Side-chain changes in a nanobody against a Deinococcus DUF402 protein

The target is a DUF402 domain-containing protein from Deinococcus.

Target sequence: MHPIKVSLHDTWLNLHTEPKGVRPVDRYQRTGFGLYVARPFQNHPRIRYWEAHLIPELGLQVNVFHYHPDCKASHDYYLDVMRIEQKGHQWCTEDYYLDLLVYQGSHARILDTDEYLHAVQDGTLSAENAEFALMTAHKTLNNLGAFGYDMDAWLASEGIELFWKPEAVTSR

Starting nanobody, numbered sequentially along the chain: QVQLVESGGALVQPGGSLRLSCAASGFIFRILQMRWYRQAPGKEREWVAGMIVFTGSKSYEDSVKGRFTISRDDARNTVYLQMNSLKPEDTAVYYCNVYSGRDYWGQGTQVTVSS

Predicted structure:
């Protein structure tokens, strides 16, 4: 069982410190609802580039991955359930194990419930944070369902319009 | 080269208290988490307590909750584990772990709780 995954984004240094290393970031952008981050993945067999929106109000990090030419994702969005805290130019994320895969316009699935339960049982997640994580994951799934799993439509109803690099910009 | 050095392990009677310390021998860039683990003879190493540096949030394994407290002295760059109401089941080698995009481990300090 792994401890809570923690990362730190430093928007002055353009550095993302995450479980596998300290990564230079191509672009940070403050938004009205959080923080946008974009950077390559180094030496990953399937993923070449990563973009995300950190959305503290929703307890979510919304990820879009760009894959190597011969690889293909099965999902459109990957959502991490987490607490996100900002202090000045620094943003800290605490990943609470539960994730969602979103298949735009079709369905969504909650992942890693077993890791979540183990973390609750061994005390890694406090009762307060366990409740937050579970409520966030289910609220997110319910809201997606209410909008026919059109995530852009759901987020627009929350006043949130996400932006992403065009596919041609993320070329080889 | 960075090494973590734990101290404060001792032989103590049940119901007693100990304070473990962990100090780094050098600079560690961008510490994210500080943790304590323990390993009893013939057992796997198990997580005991953790602290997230940015938020100050603390967490504890259920069997030590209410008895152990993790803390940090920023001025001395030192992590502590205050252990109260010690039980024979707490007997183990205690290891400090610092996480900053990679794991740093100490060599351990022996805690023995015996009547």

All structures and binding outcomes here come from computation, not from experiment.

The first variant combined p.Leu32Met, p.Phe54Trp and p.Ser100Gly, and computed binding went down sharply. Binder Leu32 in CDR1 had rested on target Val6 and Thr17, while Phe54 in CDR2 had lain against target Leu8, Glu85, Lys87, Gln90 and Cys92. The variant could not be placed reliably. Tryptophan may have been too bulky, but the three effects could not be separated.

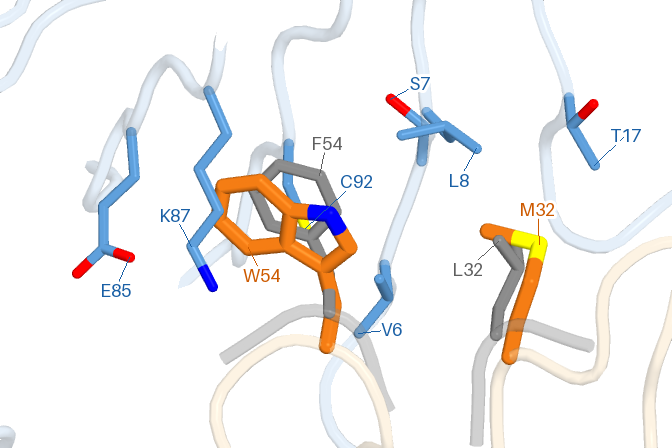
Changes p.Phe54Trp and p.Leu32Met near target Val6, Leu8, Thr17 and Cys92, with old side chains gray, new ones orange and target residues blue. Dashes in these pictures mark polar contacts in a single prediction; the text counts only contacts that most of the models share.

With p.Arg35Trp alone, the modelled interaction got much weaker. Binder Arg35 had leaned on target Pro3, and its replacement left no dependable pose. A rigid double ring perhaps did not fit where a flexible chain had.

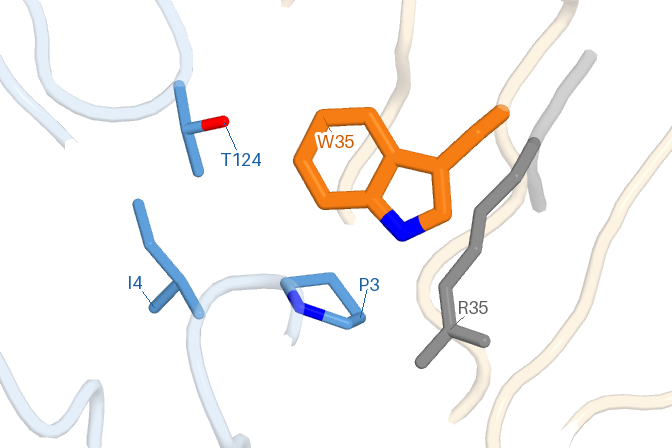
Change p.Arg35Trp beside target Pro3, Ile4 and Thr124.

Next came p.Ser100Thr in CDR3, which reduced predicted binding and left the pose uncertain. The serine had only grazed target Thr17, so contacts offered little explanation.

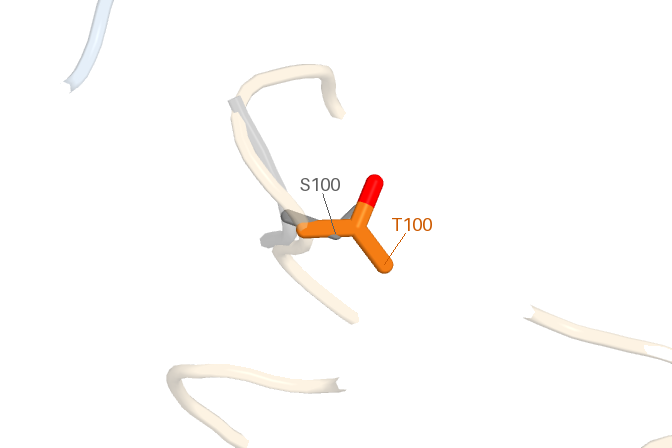
Change p.Ser100Thr, with no target residue near enough to draw.

Pairing p.Ser57Arg with p.Ser100Ala made the modelled interaction much stronger. Binder Ser57 in CDR2 had lacked a steady partner, whereas arginine formed salt bridges with target Glu85 and Glu94, despite the like charge of nearby target Arg83. Binder Ala100 just brushed target Pro19, Gly101 gained a backbone hydrogen bond to that proline, and Arg30 lost its salt bridge to target Asp10. The new charge pairs were a plausible cause, although alanine may have contributed. This became the working design.

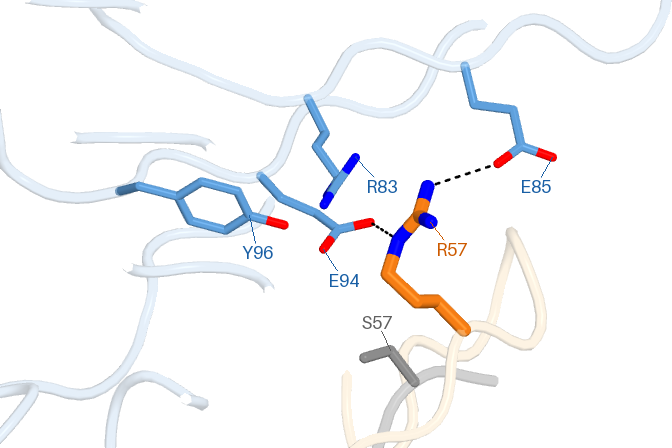
Change p.Ser57Arg among target Arg83, Glu85, Glu94 and Tyr96.

Reversing that charge with p.Arg57Glu was computed to be unfavorable. The glutamate hydrogen-bonded to target Asn129, but it gave up both salt bridges and sat near the negative target Glu94. This suggested that the acidic pair mattered more here than target Arg83.

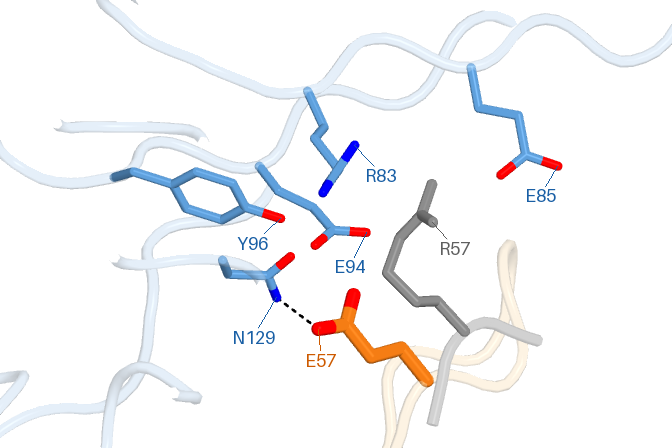
Change p.Arg57Glu with target Arg83, Glu85, Glu94 and Asn129.

Predicted binding was greatly reduced by p.Phe54Arg, p.Arg57Ser and p.Gly101Asn together. No trustworthy pose emerged. The variant removed the ring lying on target Leu8 and Cys92 and the arginine bridging the glutamates, and it altered a glycine bonded to target Pro19. Any of these could have been costly.

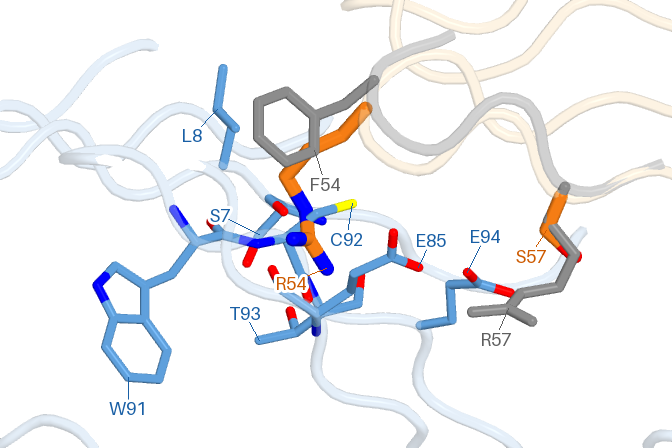
Changes p.Phe54Arg and p.Arg57Ser, laid onto the earlier design's pose near target Leu8, Glu85, Cys92 and Glu94.

With p.Phe29Tyr, p.Arg30Pro and p.Asp103Glu, computed binding went up. In CDR1, Tyr29 kept the aromatic contact with target Val22. Binder Arg30 had been hydrogen-bonding to the backbone of target Pro19 and Lys20, while proline settled against target Leu8 instead. Binder Glu103 lightly touched target Pro19, where aspartate had made no lasting contact, and Leu32 also reached that residue. Proline may have stiffened the loop while adding nonpolar contact, but no change was tested alone. All three entered the working design.

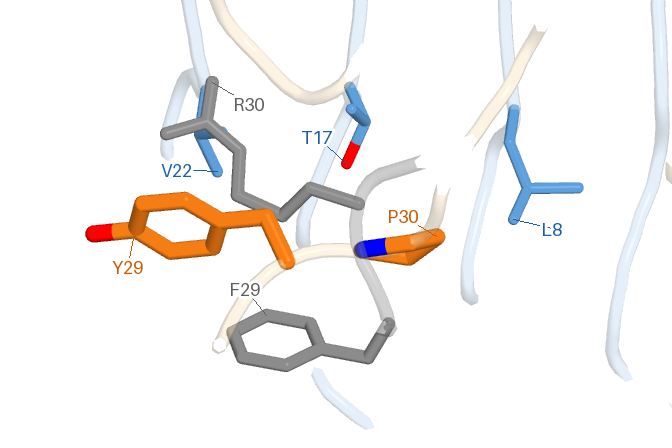
Changes p.Arg30Pro and p.Phe29Tyr near target Leu8, Thr17 and Val22, with the old binder laid onto the new pose.

The CDR2 pair p.Phe54Tyr and p.Thr55Arg was computed to be strongly unfavorable. Binder Thr55 had touched target Glu85 and hydrogen-bonded to target Glu94, next to the Phe54 site. The variant had no reliable pose, so crowding by the added hydroxyl or the long arginine remained only a guess.

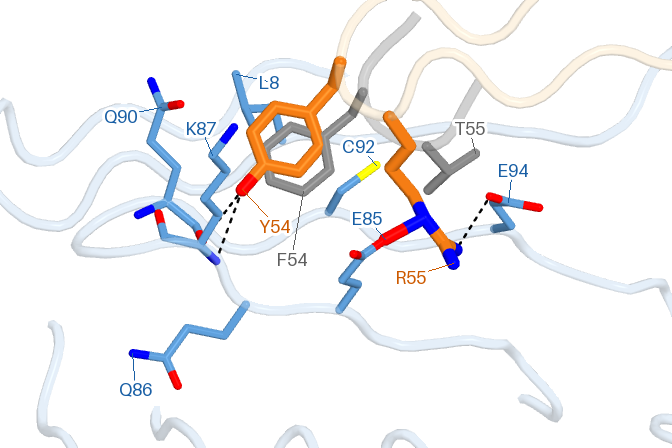
Changes p.Phe54Tyr and p.Thr55Arg near target Leu8, Glu85, Lys87, Cys92 and Glu94.

After p.Lys58Thr, predicted binding was essentially unchanged. Neither side chain at this CDR2 position engaged the target consistently, and the working design kept its lysine.

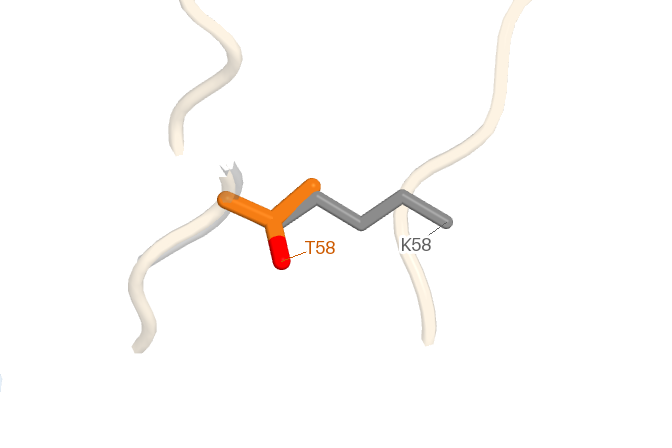
Change p.Lys58Thr, with no target residue within drawing range.

The modelled interaction got weaker with p.Thr55Asp, p.Arg57Lys and p.Gly101Ala. Binder Asp55 replaced a neutral hydrogen-bonding group with a negative charge beside target Glu85 and Glu94. Lys57 bridged only to target Glu94, whereas arginine's broader charged tip had served both. Binder Ala101 retained the backbone bond that glycine by then made to target Gly21, though Leu32 lost touch with target Ser7 and Pro19. Poorer charge matching seemed the likeliest explanation.

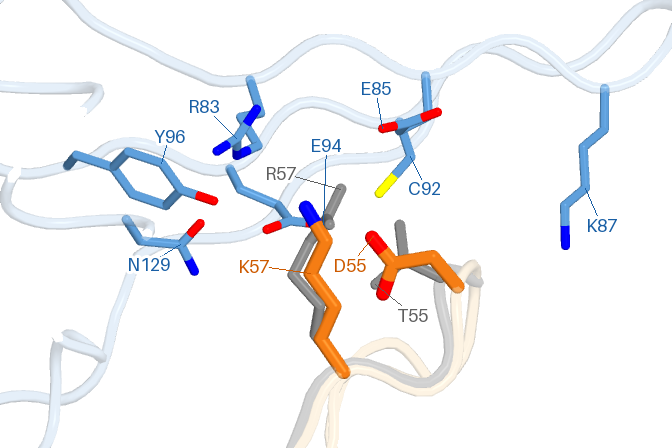
Changes p.Arg57Lys and p.Thr55Asp near target Arg83, Glu85 and Glu94.

Combining p.Arg35Tyr, p.Ser59His and p.Tyr99Asp left computed binding about level. Binder Tyr35 still met target Pro3, so an aromatic ring was not excluded there. His59 packed against target Ile4, where serine had only skimmed target Gly123 and Thr124. Asp99 gave up the tyrosine's packing on target Pro3 and Pro19, keeping just a faint touch of the latter. Gains and losses may have cancelled, and none of the changes was kept.

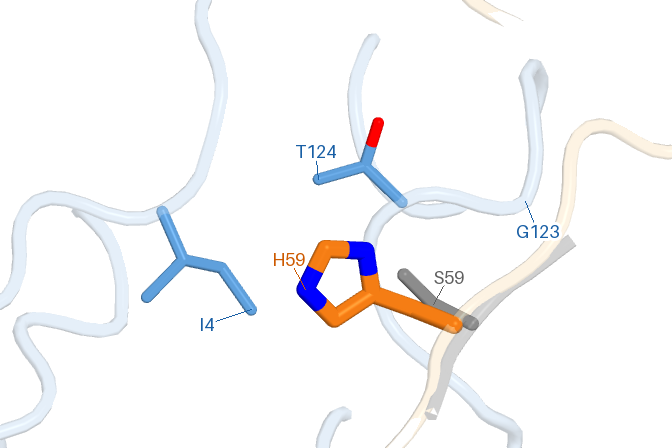
Change p.Ser59His beside target Ile4, Gly123 and Thr124.

Computed binding went down steeply for p.Tyr29His, p.Thr55His and p.Arg57Lys. Binder His29 still lay on target Val22, and His55 preserved the threonine's contacts with target Glu85 and Glu94. Lys57, however, formed neither salt bridge, and Leu32 slipped off target Ser7. Lysine again looked a poor stand-in for arginine, though the histidines could have shared the blame.

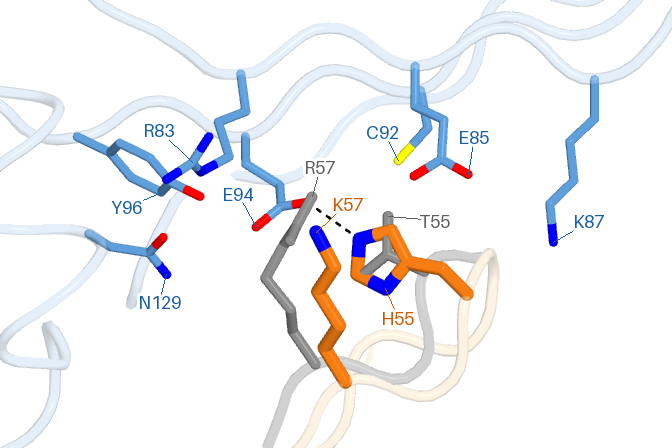
Changes p.Arg57Lys and p.Thr55His with target Arg83, Glu85, Cys92 and Glu94.

In CDR1, p.Pro30His with p.Leu32Val made the modelled interaction far weaker. Binder His30 left target Leu8 and only glanced off target Leu13, Leu15 and Thr17. The shorter Val32 held target Val6 and Thr17 but no longer reached Ser7, Glu18 or Pro19. Binder Tyr99 gained a hydrogen bond to the target Glu18 backbone, yet Tyr29, Gln33 and Trp47 each lost a contact, suggesting a wider loosening.

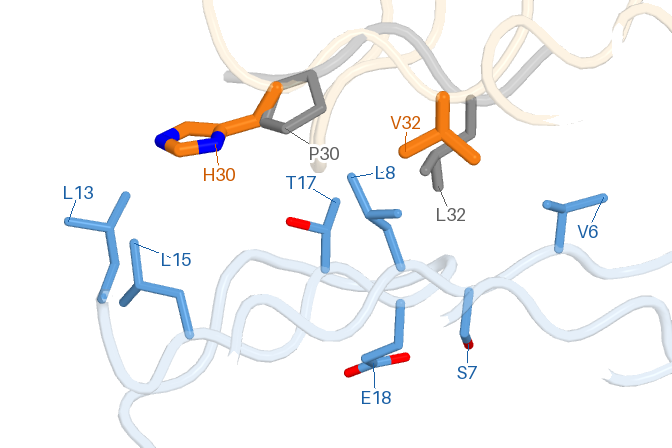
Changes p.Leu32Val and p.Pro30His near target Val6, Ser7, Leu8, Thr17 and Glu18.

A variant carrying p.Arg35Tyr, p.Phe54Val and p.Gly101Leu had much reduced predicted binding, and its pose was unresolved. Since Tyr35 had been tolerated earlier, suspicion fell on the other two. Valine could hardly cover the phenylalanine's site around target Leu8 and Cys92, and leucine may have crowded the backbone contact with target Gly21.

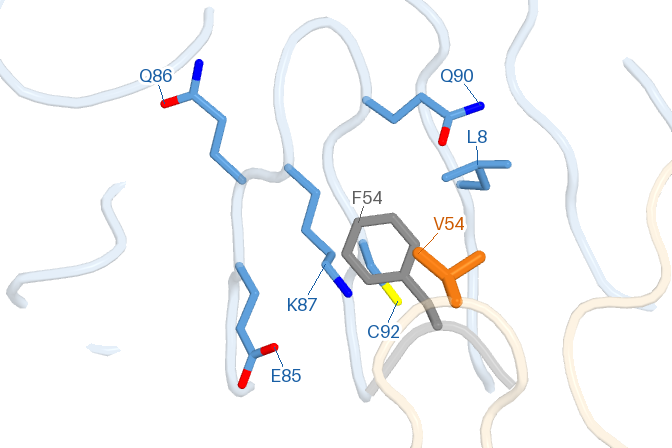
Change p.Phe54Val among target Leu8, Glu85, Lys87, Gln90 and Cys92.

With p.Arg102Gly in CDR3, predicted binding was improved. Both residues hydrogen-bonded to target Pro19 through the backbone, so that bond did not need the arginine side chain. Binder Gly101 lost its bond to target Gly21 and paired with target Glu18 in the resulting model, while Glu103 formed a salt bridge with target Lys20. Glycine may have let the loop settle more comfortably, and it was kept.

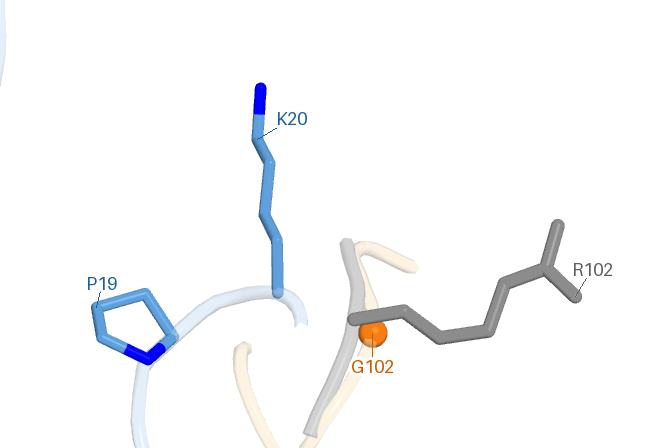
Change p.Arg102Gly beside target Pro19 and Lys20.

That variant was the best overall, with a confidently modelled interface and far stronger predicted binding than the start. It carried p.Phe29Tyr, p.Arg30Pro, p.Ser57Arg, p.Ser100Ala, p.Arg102Gly and p.Asp103Glu.

Final sequence: QVQLVESGGALVQPGGSLRLSCAASGFIYPILQMRWYRQAPGKEREWVAGMIVFTGRKSYEDSVKGRFTISRDDARNTVYLQMNSLKPEDTAVYYCNVYAGGEYWGQGTQVTVSS

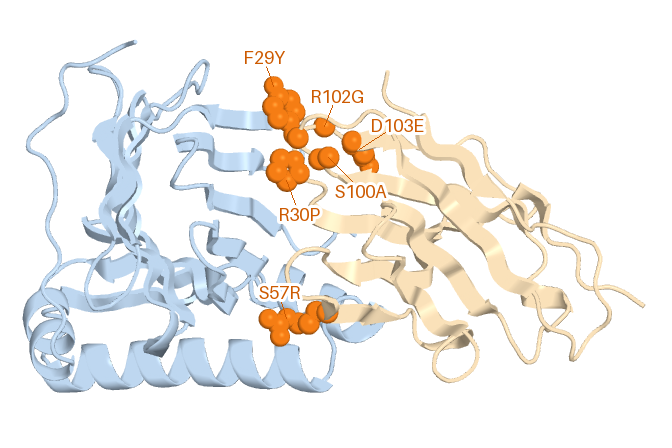
The final complex, with the target pale blue, the binder pale orange and side chains that differ from the start as orange spheres.

For this target, the predictions favor arginine at binder position 57, facing target Glu85 and Glu94, with a small neutral hydrogen-bonding residue such as threonine at 55. They favor phenylalanine at 54 against target Leu8 and Cys92: every variant replacing it fared far worse, although each carried other changes too. In CDR1, the preferred set was an aromatic ring at 29 on target Val22, proline at 30 on target Leu8, and leucine at 32 spanning target Val6 to Pro19. Binder Gln33 bonding to the target Ile4 backbone, Ile52 on target Val6, and framework Trp47 on target Gly123 and Thr124 also carried the interface but were never varied.

In CDR3, the models favor small residues at 100 to 102, with the glycines pairing backbone to backbone with target Glu18 and Pro19, flanked by binder Tyr99 and Glu103 on target Lys20. They argue against acidic residues facing the two target glutamates, lysine in place of binder Arg57, tryptophan at 35 and threonine at 100.